Student: A site on the export-related chaperone CsaA mixes exposed greasy side chains with acids, lysines and backbone groups. How can a nanobody cover the nonpolar parts while satisfying the polar ones?

The target is: MATIDDFKKLDIRVGKIIVVEDFPEARKPAFKITIDFGEEIGLKKSSAQVIKYYKKGDLMGRLVLGVVNFPPRQIGPFISETLTLGVPDLEGDCILIKPDGENAVIGGKLF

The starting binder is: EVQLVESGGGLVQAGGSLRLSCVASGIKSFSSANAWYRQPPGNERDWVATIKNGNTFDADSVKGRFTVSRDNAKNTLYLQMNSLEPEDTATYYCWDDKHNIWGQGTLVTVSS

Predicted complex (target, then binder):
Amino acid sequence: MATIDDFKKLDIRVGKIIVVEDFPEARKPAFKITIDFGEEIGLKKSSAQVIKYYKKGDLMGRLVLGVVNFPPRQIGPFISETLTLGVPDLEGDCILIKPDGENAVIGGKLF
Amino acid sequence: EVQLVESGGGLVQAGGSLRLSCVASGIKSFSSANAWYRQPPGNERDWVATIKNGNTFDADSVKGRFTVSRDNAKNTLYLQMNSLEPEDTATYYCWDDKHNIWGQGTLVTVSS
């Protein structure tokens, strides 16, 4: 059974997407994204299989939540530095998670 | 009201150079990240280059040929484009992070 201490081990932050690129090397359709997590954490790269609901313009400037304290993970030629959070639709495709309000702080920690 | 206006586009032969400008009005300076994107005919916008806190990042397709820079005193973002290729033909847009706004675009046409 998980405890509050287990939850606190994850460092989950609000970030803002500032770069979106095609990821043609991905086995499934995906984007490479660069997320700004503020001055303390800086920029982190992620891949995201979000093409069903999001075009590049929908992603630019979007607030997201990402886990920032995992070790980097190699995905083919790409090194993923953060896990961008999402939930599935009925077919298992990703719907991104963002703060409900527009005034969320970049780099703000999930609690 | 914050607005971004791109300029400097035009027709140029392959191998040529252009410098694009993006002037911001309604703010005192760019204070976060700014970027250039381009939209080739019939395609979606592709990332070109970003400047944040004096650091620059550029797409592999333009690396070594394009340089993004910013003059905060003039509220102007620049894109210096060298060694232009026909594949660089696109409408070029600037983007401001803080306000999440785009300019209206400037057309660059590279003829062979």

Tutor: We can follow the binder's mutations, numbering each chain sequentially rather than by an antibody scheme. Every structure and binding effect here is computed, not measured.

Student: Binder Asp97, in CDR3, makes a backbone hydrogen bond and a salt bridge with target Lys16, and lies near target Asp36. How would Asp97 to Ser change engagement?

Tutor: It strengthens predicted engagement, giving a new working design. Serine keeps the hydrogen bond but loses the salt bridge. In CDR2, Lys52 now rests against target Asp36 and pairs with target Glu39, which also hydrogen-bonds to binder Asn53. Binder Glu44 loses its bridge to target Lys55. Relieving the repulsion from Asp36 probably outweighs the losses.

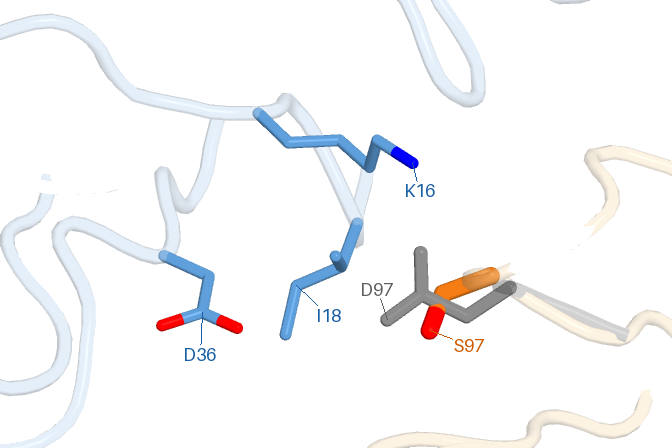
Asp97 to Ser, with the old side chain gray, the new one orange, and target Lys16, Ile18 and Asp36 blue. These views use one predicted model apiece and draw its polar contacts as dashes; some don't hold up in repeat predictions, and the text doesn't count them.

Student: Ala33, in CDR1, just grazes target Ile18. Would Ala33 to Leu make binding worse or better?

Tutor: Worse, in the model, so alanine stays. Leucine presses against Ile18, but binder Lys52 loses its packing with target Asp36 and its bridge to Glu39. The extra bulk may displace that lysine.

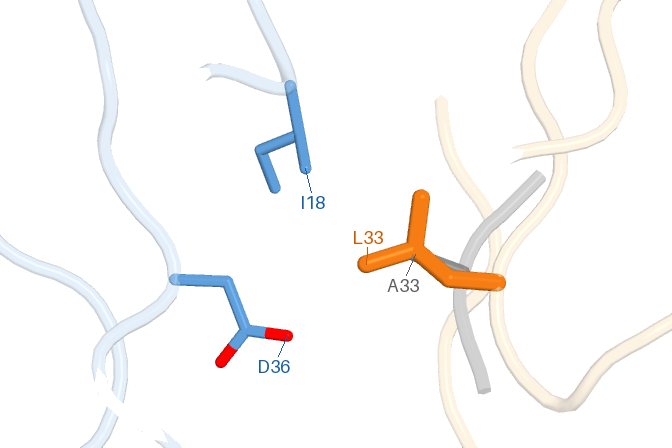
Ala33 to Leu, with target Ile18 and Asp36.

Student: In CDR3, Trp95 lies against target Ile18, Met60 and Gly61, while Ser97 bonds to target Lys16. After Trp95 to Tyr and Ser97 to Gln, does binding go down?

Tutor: Yes, predicted binding falls sharply, and the pair is dropped. No reliable bound arrangement emerges. A smaller ring or a longer neighbor could spoil the fit, but this design cannot separate them.

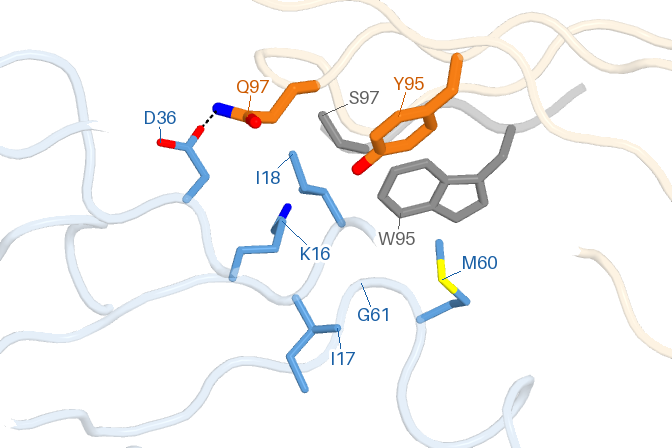
Trp95 to Tyr and Ser97 to Gln, with target Lys16, Ile18, Asp36, Met60 and Gly61.

Student: What does Ser97 to Trp alone do to affinity, at that backbone contact with target Lys16?

Tutor: It greatly lowers expected affinity, so serine remains. The binder's placement becomes uncertain, suggesting there is too little room for an indole ring.

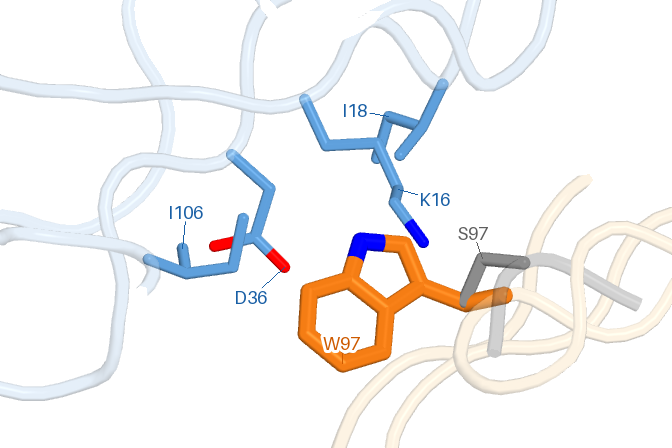
Ser97 to Trp, with target Lys16, Ile18, Asp36 and Ile106.

Student: Ser29, in CDR1, has no lasting contact with the target. If the binder carried Ser29 to Leu, would binding get stronger?

Tutor: No, it is predicted to stay about the same, and the mutation is not kept. Leucine finds no partner either, so its greasy surface presumably goes unused.

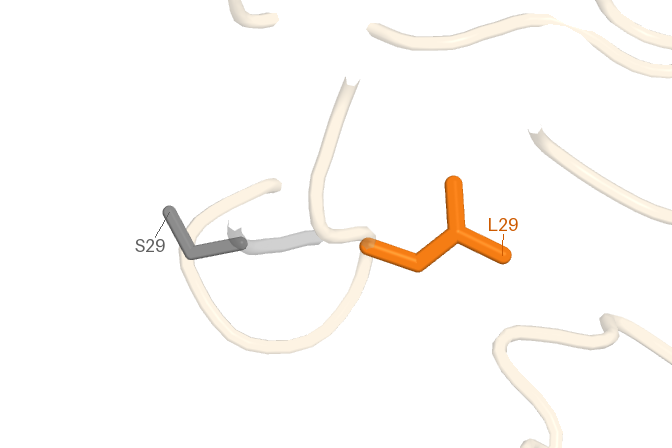
Ser29 to Leu, with the old binder overlaid on the new pose and no target residue nearby.

Student: In CDR2, Thr50 brushes target Ile18 and Val19, and Asn53 hydrogen-bonds to target Glu39. How would Thr50 to Asn with Asn53 to Met change engagement?

Tutor: Modelled engagement weakens greatly, and neither is kept. Asn50 gains a hydrogen bond to the Ile18 backbone, but Met53 holds nothing. Binder Lys52 loses its bridge to Glu39, and binder Asn100 its bond to the target's Met60 backbone. The new bond apparently cannot offset the disruption, though neither mutation can be blamed alone.

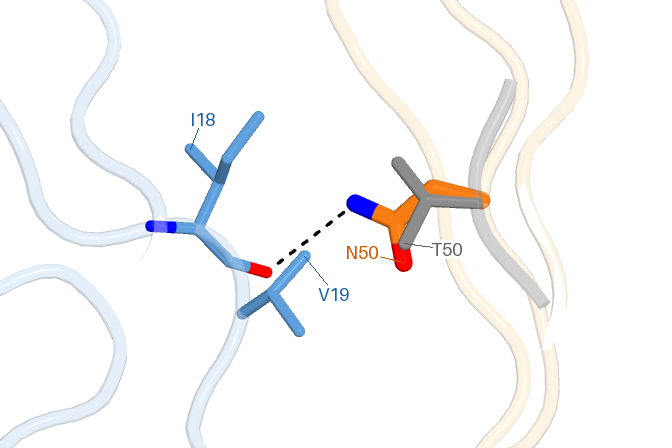
Thr50 to Asn, with target Ile18 and Val19.

Student: Back at the backbone bond to target Lys16, would Ser97 to Thr make binding worse or better?

Tutor: Worse, by prediction, so serine stays. Threonine keeps that bond and meets target Ile18, whose backbone gains a bond from binder Tyr37. However, binder Arg45 and Asn100 lose hydrogen bonds to target Lys56 and Met60, and binder Lys52 loses packing against target Asp36. Even one added methyl may nudge the wider interface.

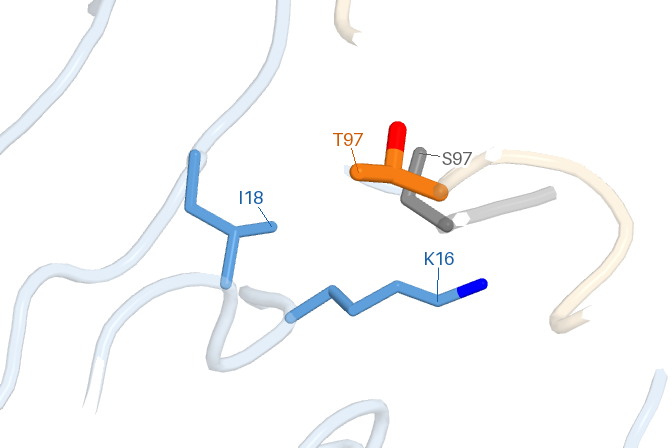
Ser97 to Thr, with target Lys16 and Ile18.

Student: Binder Asn53 hydrogen-bonds to target Glu39. After Asn53 to Asp, does binding go down?

Tutor: No, computed binding stays roughly level, and the working design is unchanged. Both that bond and binder Lys52's bridge to Glu39 disappear, which suggests that Glu39 contributes little.

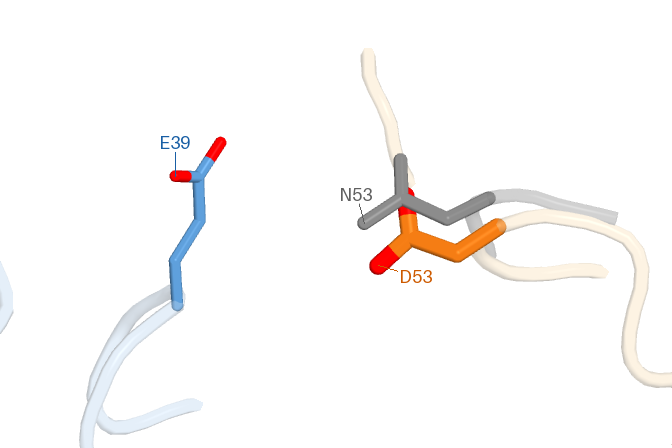
Asn53 to Asp, with target Glu39.

Student: What does Ala33 to Ser do to affinity, given alanine's light touch on target Ile18?

Tutor: It lowers predicted affinity steeply, so alanine is retained. The model settles on no dependable pose. A hydroxyl may be costly to bury beside isoleucine; together with the leucine result, this points to a small, nonpolar niche.

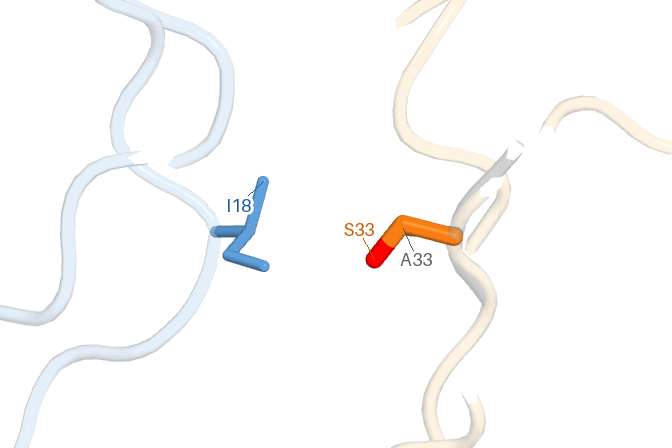
Ala33 to Ser, overlaid on the earlier pose, with target Ile18.

Student: Binder Trp95 covers target Ile18, Met60 and Gly61. With Trp95 to His, would binding get stronger?

Tutor: No, it is expected to weaken severely, and tryptophan stays. The binder cannot be placed with confidence. Histidine is smaller and more polar, and probably covers this greasy patch poorly.

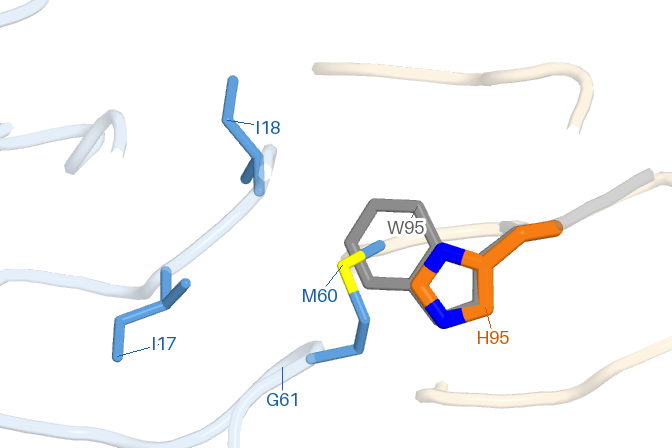
Trp95 to His, overlaid on the earlier pose, with target Ile17, Ile18, Met60 and Gly61.

Student: Binder Lys52 lies against target Asp36 and Leu43 and forms salt bridges with Asp36 and Glu39. How would Lys52 to Thr change engagement?

Tutor: It weakens predicted engagement greatly, so lysine remains. Threonine only skims Leu43, and both bridges vanish. Lysine likely suits this spot because its hydrocarbon stem covers leucine while its charged tip reaches the acids.

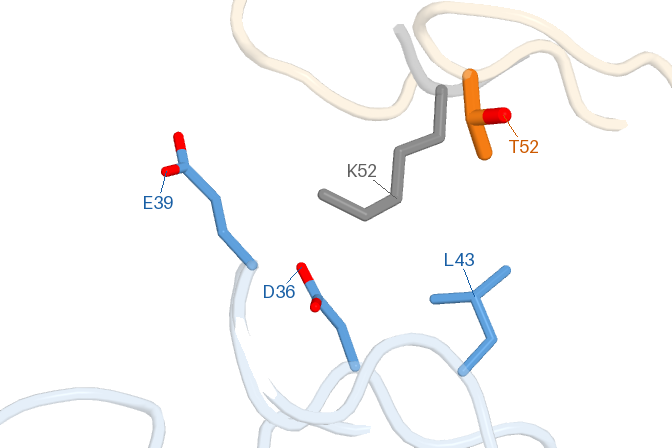
Lys52 to Thr, with target Asp36, Glu39 and Leu43.

Student: Ser31, in CDR1, makes no persistent target contact. Would Ser31 to Gly make binding worse or better?

Tutor: Better, as modelled, and Gly31 joins Ser97 in the working design. Glycine makes no stable contact either, and binder Lys52 loses its bridge to target Glu39, so the contacts do not explain the gain. Glycine might let the loop adopt a more comfortable shape.

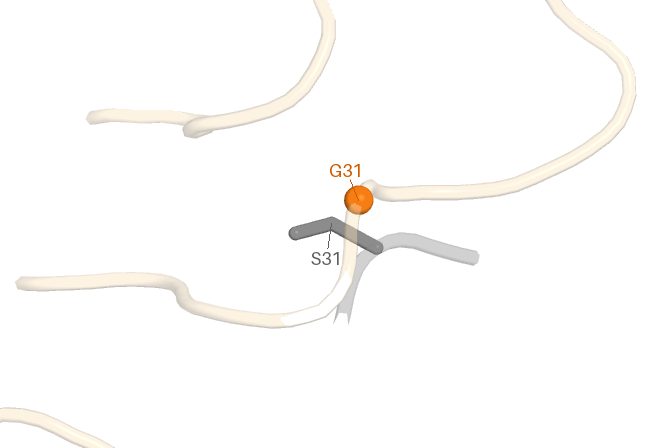
Ser31 to Gly, with no target residue close enough to draw.

Student: Asp58, in CDR2, also has no regular partner on the target. After Asp58 to Tyr, does binding go down?

Tutor: No, it stays about level in the prediction, and aspartate is kept. Tyrosine gains no contact, so its ring seems to add nothing here.

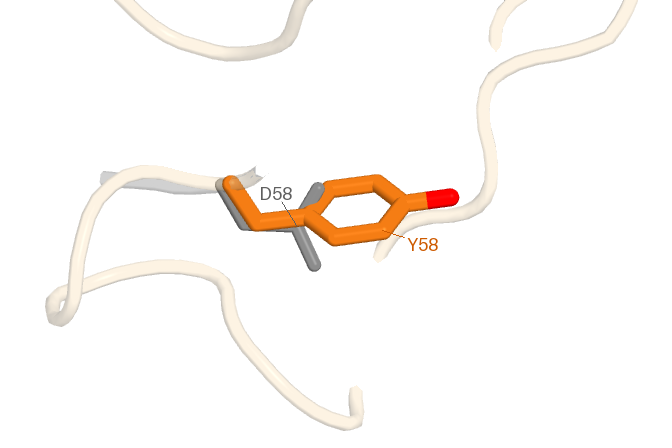
Asp58 to Tyr, with no target residue nearby.

Student: What does Trp95 to Ser do to affinity, replacing the ring over target Ile18, Met60 and Gly61?

Tutor: Computed affinity drops heavily, and the mutation is discarded. No trustworthy pose remains. As with histidine, the likely cause is the loss of a broad nonpolar surface.

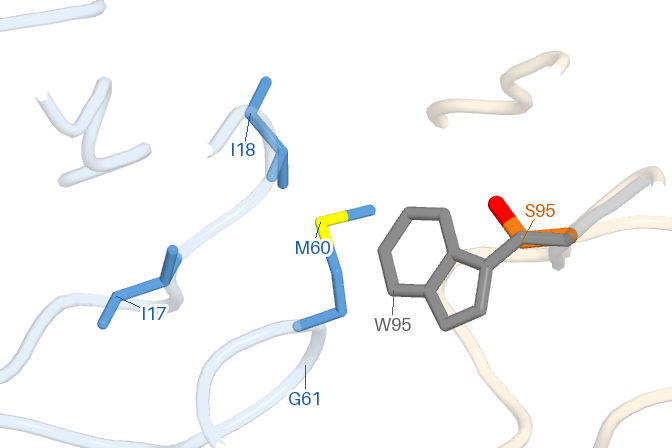
Trp95 to Ser, overlaid on the earlier pose, with target Ile17, Ile18, Met60 and Gly61.

Student: Binder Asn53 still bonds to target Glu39, while His99, in CDR3, has no consistent contact. With Asn53 to Asp and His99 to Glu, would binding get stronger?

Tutor: Yes, it is predicted to get stronger, and both enter the working design. Neither new acid holds the target, but binder Lys52 now leans on target Ile18. Asn53 to Asp alone makes little difference before Gly31 is present, which hints at a role for Glu99 or the combination, but no design isolates it.

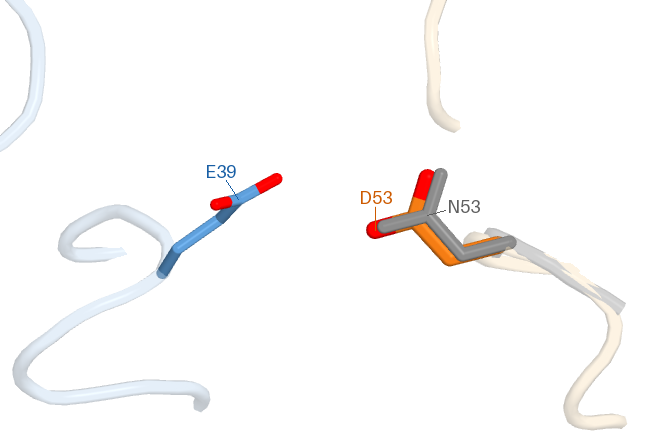
Asn53 to Asp, with target Glu39.

Student: Binder Ser97 retains its backbone bond to target Lys16. How would Ser97 to Arg change engagement?

Tutor: It weakens modelled engagement drastically, so serine stays. No convincing complex emerges. Bulk is again the likely problem, perhaps compounded by positive charge beside Lys16.

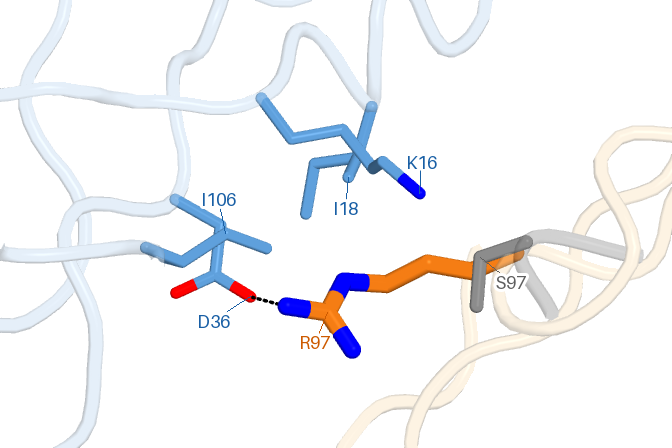
Ser97 to Arg, with target Lys16, Ile18, Asp36 and Ile106.

Student: Asp58 still lacks a steady target partner. In the present working design, would Asp58 to Tyr make binding worse or better?

Tutor: Far worse, by prediction, so it is not kept. Tyrosine again finds no partner, but the binder shifts on the target. Its contacts offer no explanation. Since the same mutation is tolerated without Asp53 and Glu99, its effect may depend on the surrounding sequence.

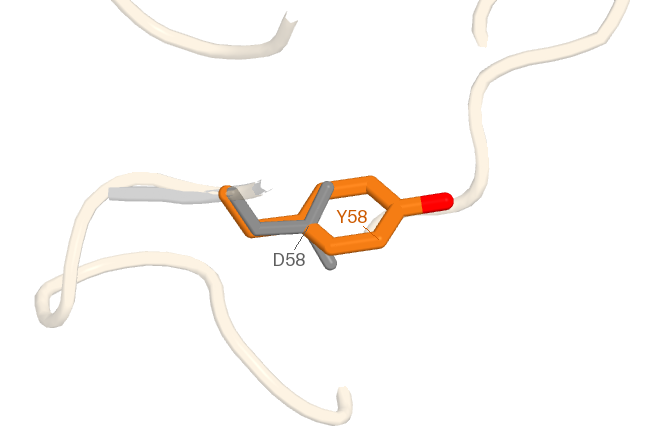
Asp58 to Tyr, with the old binder overlaid on the new pose and no target residue nearby.

Student: Which design comes out best overall?

Tutor: The one carrying Ser31 to Gly, Asn53 to Asp, Asp97 to Ser and His99 to Glu. It is predicted to bind far better than the start, with a confidently modelled interface.

Its sequence is: EVQLVESGGGLVQAGGSLRLSCVASGIKSFGSANAWYRQPPGNERDWVATIKDGNTFDADSVKGRFTVSRDNAKNTLYLQMNSLEPEDTATYYCWDSKENIWGQGTLVTVSS

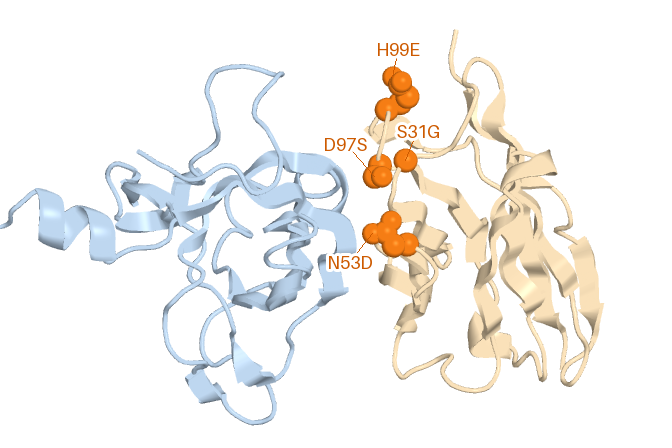
The final complex, with the target pale blue, the binder pale orange and the side chains that differ from the start as orange spheres.

Student: So what does this target want from a binder?

Tutor: The predictions favor broad nonpolar cover. Binder Trp95 spans target Ile18, Met60 and Gly61, and framework Tyr37 and Trp102 join it on Met60. Binder Trp47 and Thr50 cover target Val19, while binder Phe57 meets target Leu43. They also favor a long, positive side chain at binder position 52, where lysine pairs with target Asp36 and touches Ile18 and Leu43.

Around that core, binder Tyr37 and Asn100 bond to the target backbone at Val20 and Met60, and binder Glu44 and Asp46 pair with target Lys55 and Lys56, although no mutation tests these directly. Contacts with target Glu39 appear dispensable.

Two binder positions do best small: nonpolar alanine at 33 and uncharged serine at 97. The predictions argue against bulk or charge at 97, a larger or polar residue at 33, shrinking Trp95 or Lys52, and assuming that a residue outside the interface, such as Asp58, is always free to change.